Client: Which surface does my minibinder cover on the bacterial UPF0102 protein Ssed_4252?

Target: MMDNNEPISAEHGQAGENLAMNYLLEQGLTFIERNVRFKFGEIDLVMKNGKEWIFVEVKYRSKSQYGGAINALSSGQIKRLRRAAEHYMQLNNIDAICRFDLIAVDAGQIQWLPNAF

Starting binder: LMEAIIEAMEGMSDEEIEAMGEALEPVDEAAEEEGEDGEDVLELDRFLMYYRQFRRPGRSMKALARFLRYRFLQ

Structure prediction before any mutation:
């Protein structure tokens, strides 16, 4: 099949997303889809809480250099995620209000920021 | 900026809110703005995203104002 010598950042992203997904499942959210990609943006996790659709960005911090902080989402990242979510909802005929959450993964620890953007 | 938009909407009819939303939508190139997006730009982008969601059948602009107040001013 494909060669698994992919960049380490791709593997970190998948591991961080797995932790984030499991955490949100434990919080009672329902998993819908992950790694949704469009030419103009992408969505790490698509979850639901009841009727509310939640689009999640996962920020992974794999090394603890000065506290391991990857601080703010850039404005570009925020706008791309919002656009991707709008498109996703249009394609799937979702008639619901959405929410945007941030999950920061730091050394296996989860920080969940609901309505972060 | 978001607070000001919400306060203005609470005194408007649905038609007035739609007129404001359409006026705030980007028309085309503001040609010369290429730099960093400030907080006001991101707040306007957030408003416009939800404005588009509430323009669907079965939704009202008064409901948009209540939603934004609940979500972002509480």
């Amino acid at each position: 099949m494909m060669d698994n010598n992919e960049p380490i950042s791709a593997e970190h992203g998948q591991a961080g997303e797995n932790l984030a997904m499991n955490y949100l499942l434990e919080q009672g959210l329902t998993f819908i889809e992950r790694n949704v990609r469009f030419k103009f943006g992408e969505i790490d996790l698509v979850m639901k809480n009841g009727k509310e659709w939640i689009f999640v960005e996962v920020k992974y911090r794999s090394k603890s250099q000065y506290g391991g902080a990857i601080n703010a989402l850039s404005s570009g990242q925020i706008k791309r995620l919002r656009r991707a979510a709008e498109h996703y909802m249009q394609l799937n005929n979702i008639d619901a209000i959405c929410r945007f959450d941030l999950i920061a993964v730091d050394a296996g620890q989860i920080q969940w920021l609901p309505n972060a953007f | 900026l978001m607070e000001a938009i919400i306060e203005a909407m609470e005194g408007m009819s649905d038609e007035e809110i739609e007129a404001m939303g359409e006026a705030l939508e980007p028309v085309d190139e503001a040609a010369e703005e290429e730099g960093e997006d400030g907080e006001d730009v991101l707040e306007l982008d957030r408003f416009l995203m939800y404005y588009r969601q509430f323009r669907r059948p079965g939704r009202s602009m008064k409901a948009l104002a209540r939603f934004l107040r609940y979500r972002f001013l509480q």

Consultant: It covers one face of a helix rich in lysine and arginine, plus a neighbouring strand and loops that offer hydrophobic side chains and exposed backbone. The binder's third helix supplies most of the contact, helped by its fourth helix and the flanking loops. All structures and binding effects here are computed from modelled complexes, not measured.

Client: What does the binder edit E39D do?

Consultant: It is predicted to impair binding. Glu39, in helix 3, has no lasting contact with the target, and aspartate keeps its charge on a shorter side chain. The mutant cannot be placed reliably on the target, and the contacts don't explain why.

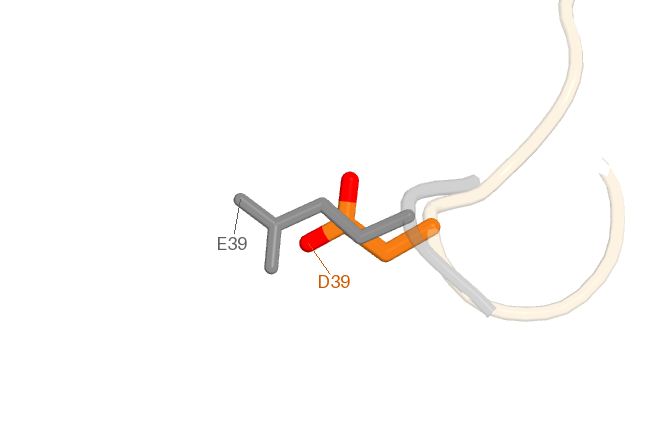
E39D, with the old side chain gray and the new one orange; target residues, blue in close-ups, are too distant to appear here. Each close-up shows one of several predicted models, with close polar atoms joined by dashes; the description keeps to bonds found in a majority of the models.

Client: And L42Q, in the same helix?

Consultant: That is predicted to impair binding severely. Leu42 rests against the target's Ser75, Ile78 and Lys79, while its backbone hydrogen-bonds to Arg82. The mutant has no dependable binding mode, probably because a polar amide is a poor substitute for leucine's hydrophobic packing.

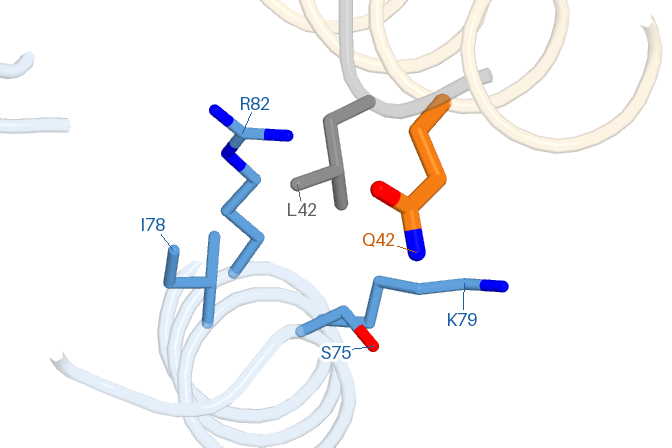
L42Q overlaid on the earlier pose, with target Ser75, Ile78, Lys79 and Arg82.

Client: How does Y50R+F67M fare?

Consultant: The pair is predicted to impair binding greatly. Tyr50 in helix 3 and Phe67 in helix 4 both lean on target Ile97, and Tyr50 hydrogen-bonds to the backbone of target Cys98. Losing the aromatic cover over Ile97 may be why the mutant's placement is uncertain, but neither edit can be blamed alone.

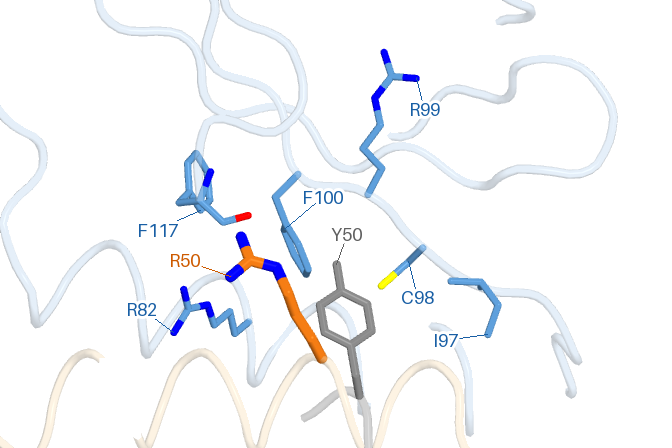
Y50R overlaid on the earlier pose, with target residues including Ile97, Cys98 and Arg99.

Client: What about R71Q, in helix 4?

Consultant: It is predicted to impair binding sharply. Arg71 forms a salt bridge with target Glu52 and hydrogen-bonds to Asn115 and the Cys98 backbone. Glutamine can still hydrogen-bond but lacks the charge and reach, which may be why no convincing complex emerges.

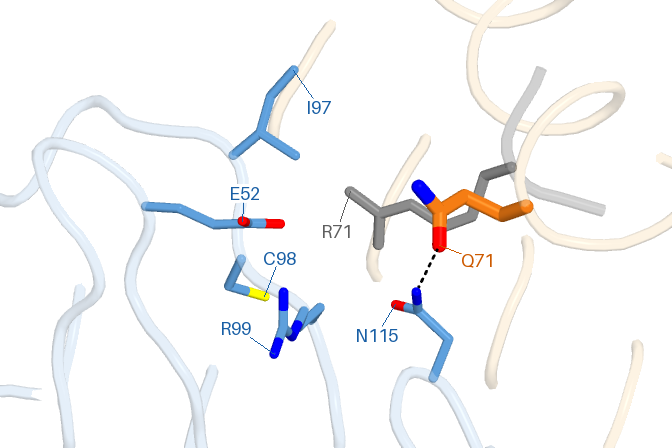
R71Q with target Glu52, Ile97, Cys98, Arg99 and Asn115.

Client: What happens with Y50V?

Consultant: This mutant is predicted to impair binding heavily, and its position on the target is unresolved. Valine is hydrophobic, but it has no hydroxyl for the target's Cys98 backbone and less reach toward Ile97. Hydrophobicity alone seems insufficient here.

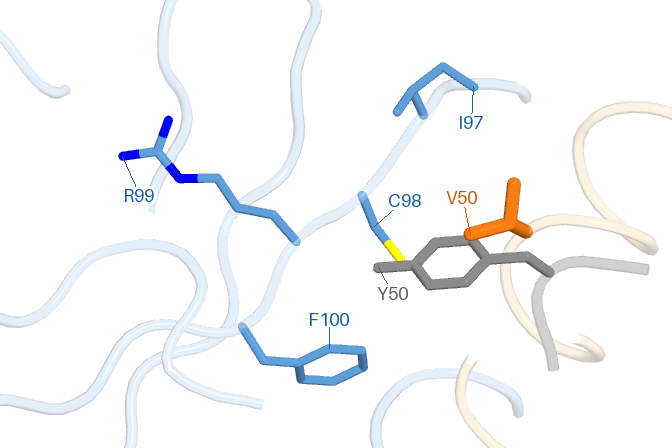
Y50V with target Ile97, Cys98, Arg99 and Phe100.

Client: And Y50N+F67Y?

Consultant: Together they are predicted to impair binding severely, leaving no trustworthy arrangement to inspect. Asparagine is probably too short to replace tyrosine against target Ile97 and Cys98, while Tyr67 adds a hydroxyl at a hydrophobic contact. Their effects can't be separated.

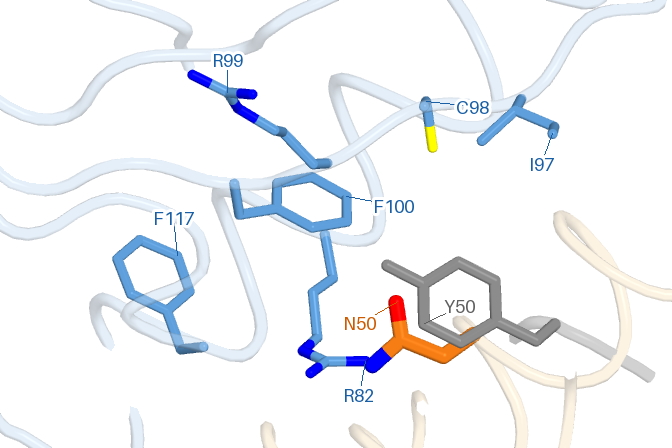
Y50N with target residues including Ile97, Cys98 and Phe100.

Client: What does R59N do, in the loop after helix 3?

Consultant: It is predicted to impair binding by a wide margin. Arg59 pairs with the charge of target Asp95, hydrogen-bonds to that residue's backbone and lies against Ile97. A short, neutral asparagine is unlikely to do all that, and the mutant finds no clear docking position.

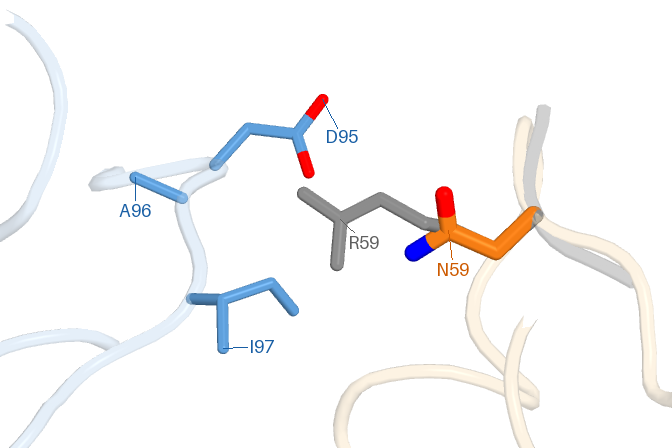
R59N overlaid on the earlier pose, with target Asp95, Ala96 and Ile97.

Client: And R59E?

Consultant: Reversing the charge is also predicted to impair binding greatly. Glutamate would face target Asp95 with a like charge where there was a salt bridge. Repulsion is plausible, though the mutant's geometry is uncertain and the neutral replacement fares badly too.

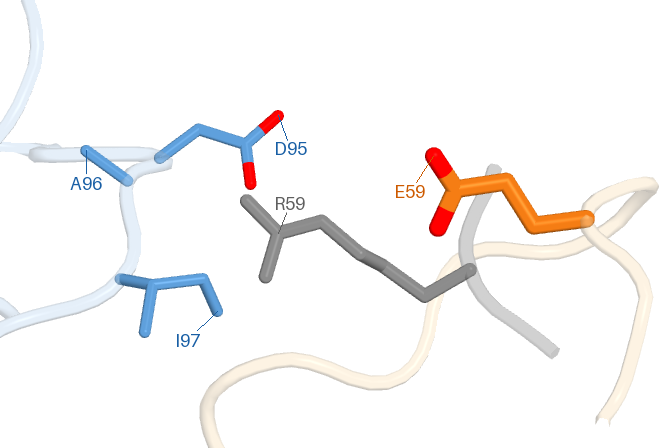
R59E overlaid on the earlier pose, with target Asp95, Ala96 and Ile97.

Client: How about D28Y, in helix 2?

Consultant: D28Y is predicted to improve binding, so this mutant replaces the starting design as the current lead. Asp28 has no persistent partner on the target, whereas Tyr28 just grazes Lys79 and Arg83. The ring may offer some cover to their long side chains, but such light contact makes that explanation tentative.

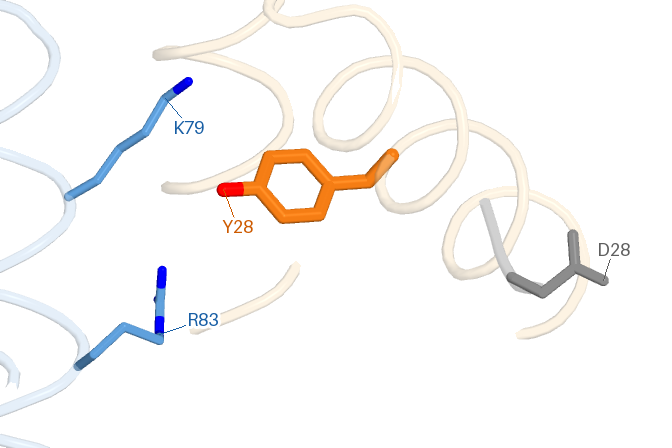
D28Y with the old binder overlaid on the new pose, beside target Lys79 and Arg83.

Client: What does R46L+Y50W do to that lead?

Consultant: It is predicted to impair binding drastically, with no reliable fit to the target. Arg46, in helix 3, sits near the like charge of target Arg82, but it also packs against Arg82 and Phe117 and hydrogen-bonds to the Phe117 backbone. Leucine gives up that bond along with the repulsion, and tryptophan adds bulk while removing the Tyr50 hydroxyl. Either edit could be responsible.

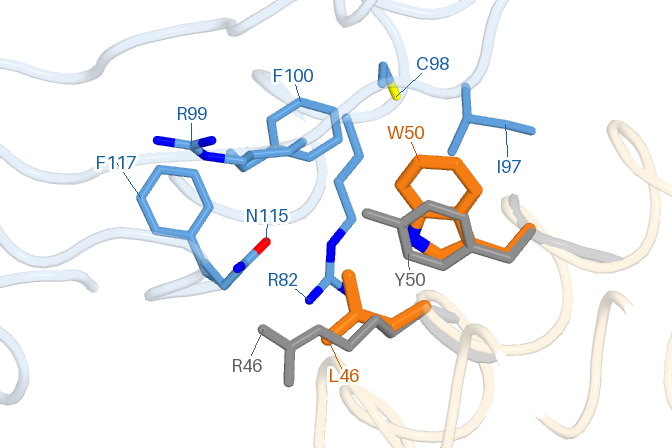
R46L+Y50W overlaid on the earlier pose, with target residues including Arg82, Ile97, Cys98 and Phe117.

Client: And D37Q+M49H?

Consultant: This combination is predicted to impair binding severely. Asp37, in the loop before helix 3, only brushes target Ser75 and Lys79, while Met49, within that helix, nestles against Arg82, Glu86 and Phe100. The mutant's placement is doubtful. A more polar histidine may suit Phe100 poorly, or the lost negative charge near Lys79 may matter.

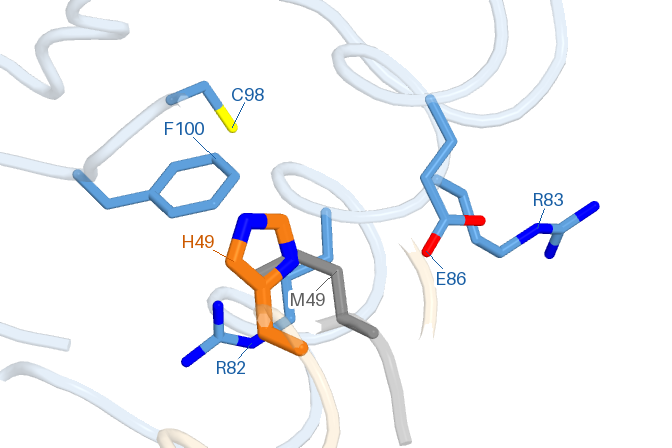
M49H with target Arg82, Arg83, Glu86, Cys98 and Phe100.

Client: What about P57S, at the end of helix 3?

Consultant: Serine there is predicted to improve binding, and it joins D28Y in the current lead. Pro57 makes no consistent contact, but Ser57 rests against target Asp95. Binder Arg56 meanwhile gives up its packing and salt bridge with Asp95 to lie against Gln90, and binder Tyr50 loses its packing on Ile97. Removing the rigid proline may let this segment settle differently.

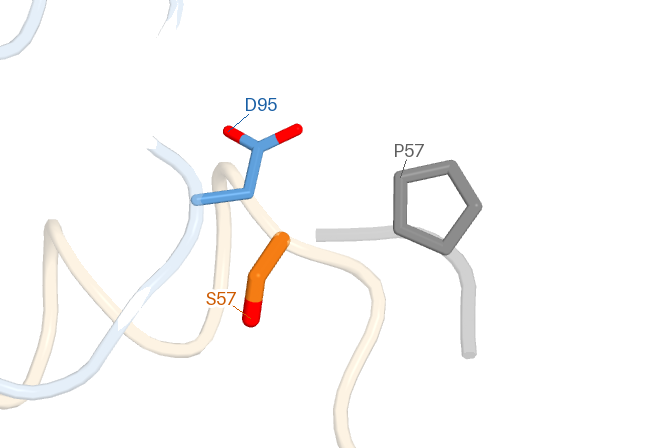
P57S with the old binder overlaid on the new pose, beside target Asp95.

Client: How does P26A+M49F fare?

Consultant: The pair is predicted to improve binding, and both edits enter the current lead. Phe49 keeps methionine's contacts with target Arg82, Glu86 and Phe100 and adds Cys98, while position 26, in helix 2, has no regular contact before or after. Elsewhere, binder Glu32 stops packing against Lys79, and binder Arg46 and Tyr50 lose their hydrogen bonds to the Phe117 and Cys98 backbones. The ring may fill its site better, and alanine may steady helix 2, but neither effect is isolated.

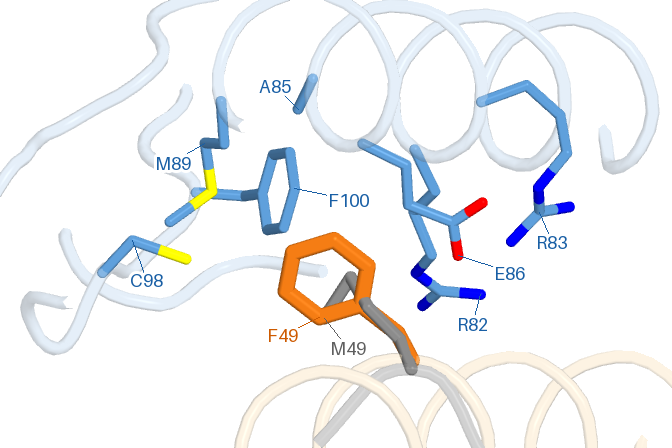
M49F with target residues including Arg82, Glu86, Cys98 and Phe100.

Client: What does Y28L do?

Consultant: It is predicted to impair binding. Leucine loses tyrosine's glancing contact with target Lys79 and Arg83, perhaps for lack of reach. Binder Asp45 gains packing against Lys79, and binder Phe54 and Arg59 against Ile97, but apparently this doesn't compensate.

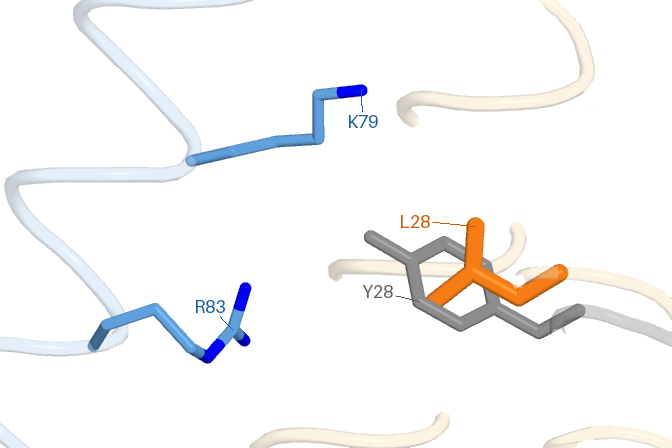
Y28L with target Lys79 and Arg83.

Client: And R71N?

Consultant: Asparagine here is predicted to impair binding greatly. The salt bridge to target Glu52 and the hydrogen bond to the Cys98 backbone disappear, leaving only a faint touch on Asn115. As with glutamine, the side chain seems to lack the necessary length and charge.

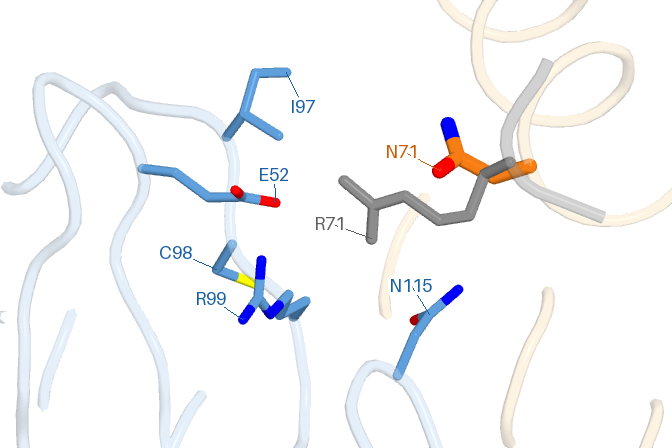
R71N with target Glu52, Ile97, Cys98, Arg99 and Asn115.

Client: What happens with R59W?

Consultant: It is predicted to impair binding sharply. In the current lead, Arg59 only skims target Asp95, Ala96 and Ile97. Tryptophan packs against them, and binder Phe54 gains contact with Ile97, so the contacts don't account for the result. Every replacement tried here removes a positive charge near Asp95, which may be the common cause.

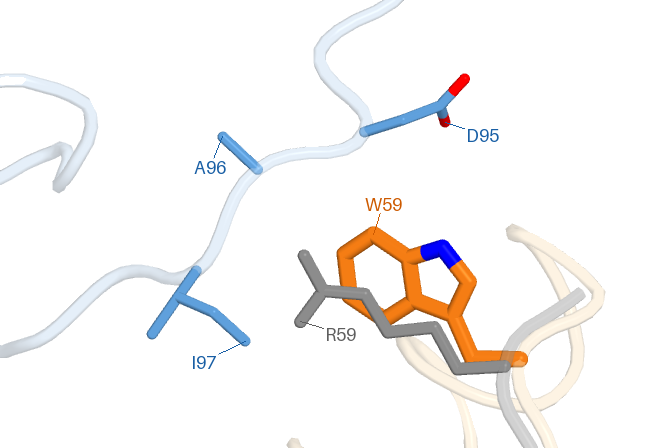
R59W with target Asp95, Ala96 and Ile97.

Client: How about Q53R, in helix 3?

Consultant: That edit is predicted to impair binding severely. Arg53 keeps glutamine's packing against target Met89 and adds hydrogen bonds to the Ile94 and Ala96 backbones, and binder Phe49 also reaches Met89. However, the salt bridges from binder Asp45 to Arg83 and from binder Arg52 to Glu86 are lost. Those losses may outweigh the gains, even though Arg52 also leaves the like charge of target Arg83.

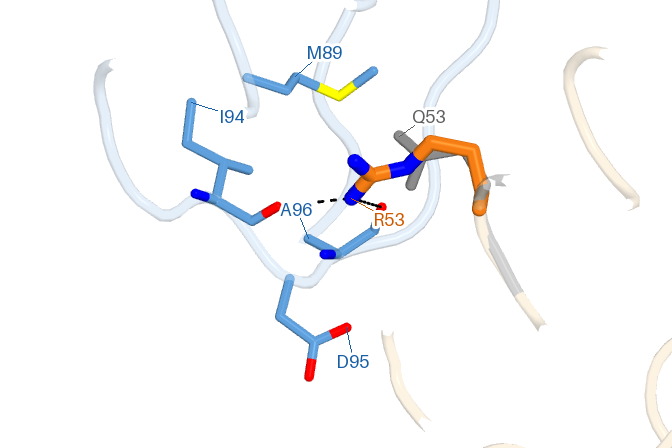
Q53R with target Met89, Ile94, Asp95 and Ala96.

Client: And R71G?

Consultant: Glycine is predicted to impair binding heavily. With no side chain, the position loses its hold on target Glu52, Cys98 and Asn115. Glycine may also loosen helix 4, but the loss of arginine's interactions is what it shares with glutamine and asparagine.

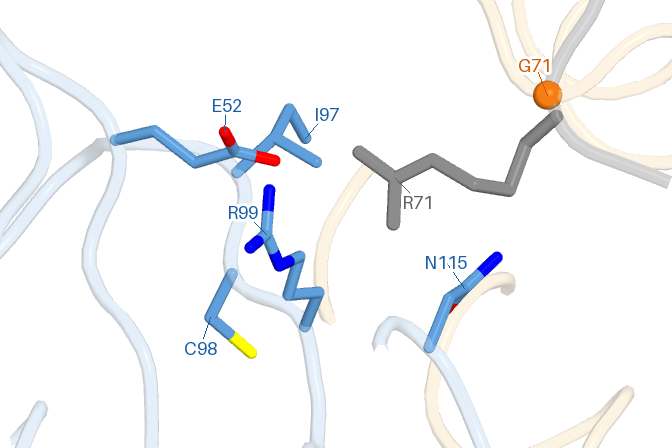
R71G with target Glu52, Ile97, Cys98, Arg99 and Asn115.

Client: What does Y28E+R52N do?

Consultant: These edits are predicted to impair binding greatly. Glu28 trades tyrosine's light contacts for a salt bridge with target Lys79, while Asn52, in helix 3, loses arginine's bridge to Glu86 and finds no stable partner. Binder Leu42 also loses its contacts with Lys79 and Arg82, and binder Asp37 its hydrogen bond to Ser75. New contacts from binder Asp45, Tyr50 and Phe54 don't appear to make up for this, and each edit's share is unknown.

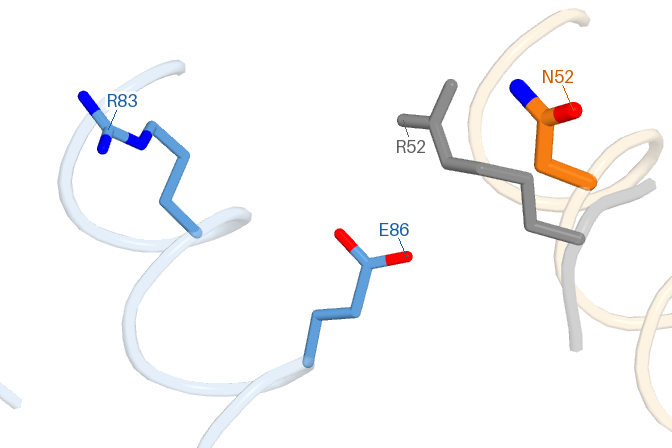
R52N with target Arg83 and Glu86.

Client: Which design comes out best overall?

Consultant: The one carrying P26A+D28Y+M49F+P57S. Together these edits are predicted to improve binding greatly over the start, with moderate confidence in the modelled interface.

Final binder: LMEAIIEAMEGMSDEEIEAMGEALEAVYEAAEEEGEDGEDVLELDRFLFYYRQFRRSGRSMKALARFLRYRFLQ

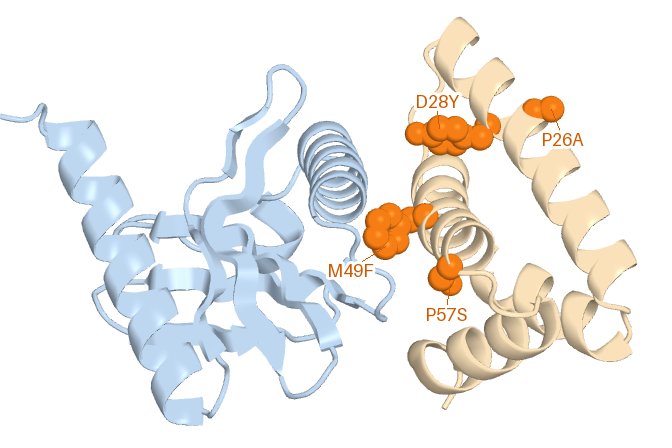
The final complex, with the target pale blue, the binder pale orange and the side chains that differ from the start as orange spheres.

Client: So what does this target want from a binder?

Consultant: The predictions favor a hydrophobic centre on helix 3: leucine at 42 against target Ile78 and its neighbours, and phenylalanine at 49 against Cys98 and Phe100, though Phe49 appears only alongside Ala26. Around it they favor complementary charges. Binder Glu32, Asp37 and Asp45 meet the target's Lys79, Arg82 and Arg83, binder Arg52 meets Glu86, and the long binder Arg71 reaches Glu52 and the Cys98 backbone. At the edges, they prefer tyrosine at 28 and serine at 57.

They also favor keeping binder Tyr50 and Arg59, although neither holds a firm contact in the final model, and Glu39, for unclear reasons. They argue against a polar residue at 42, a shorter neutral one at 71, and larger side chains, such as arginine at 53 or tryptophan at 59, that gain local contact while giving up salt bridges or a well-placed charge.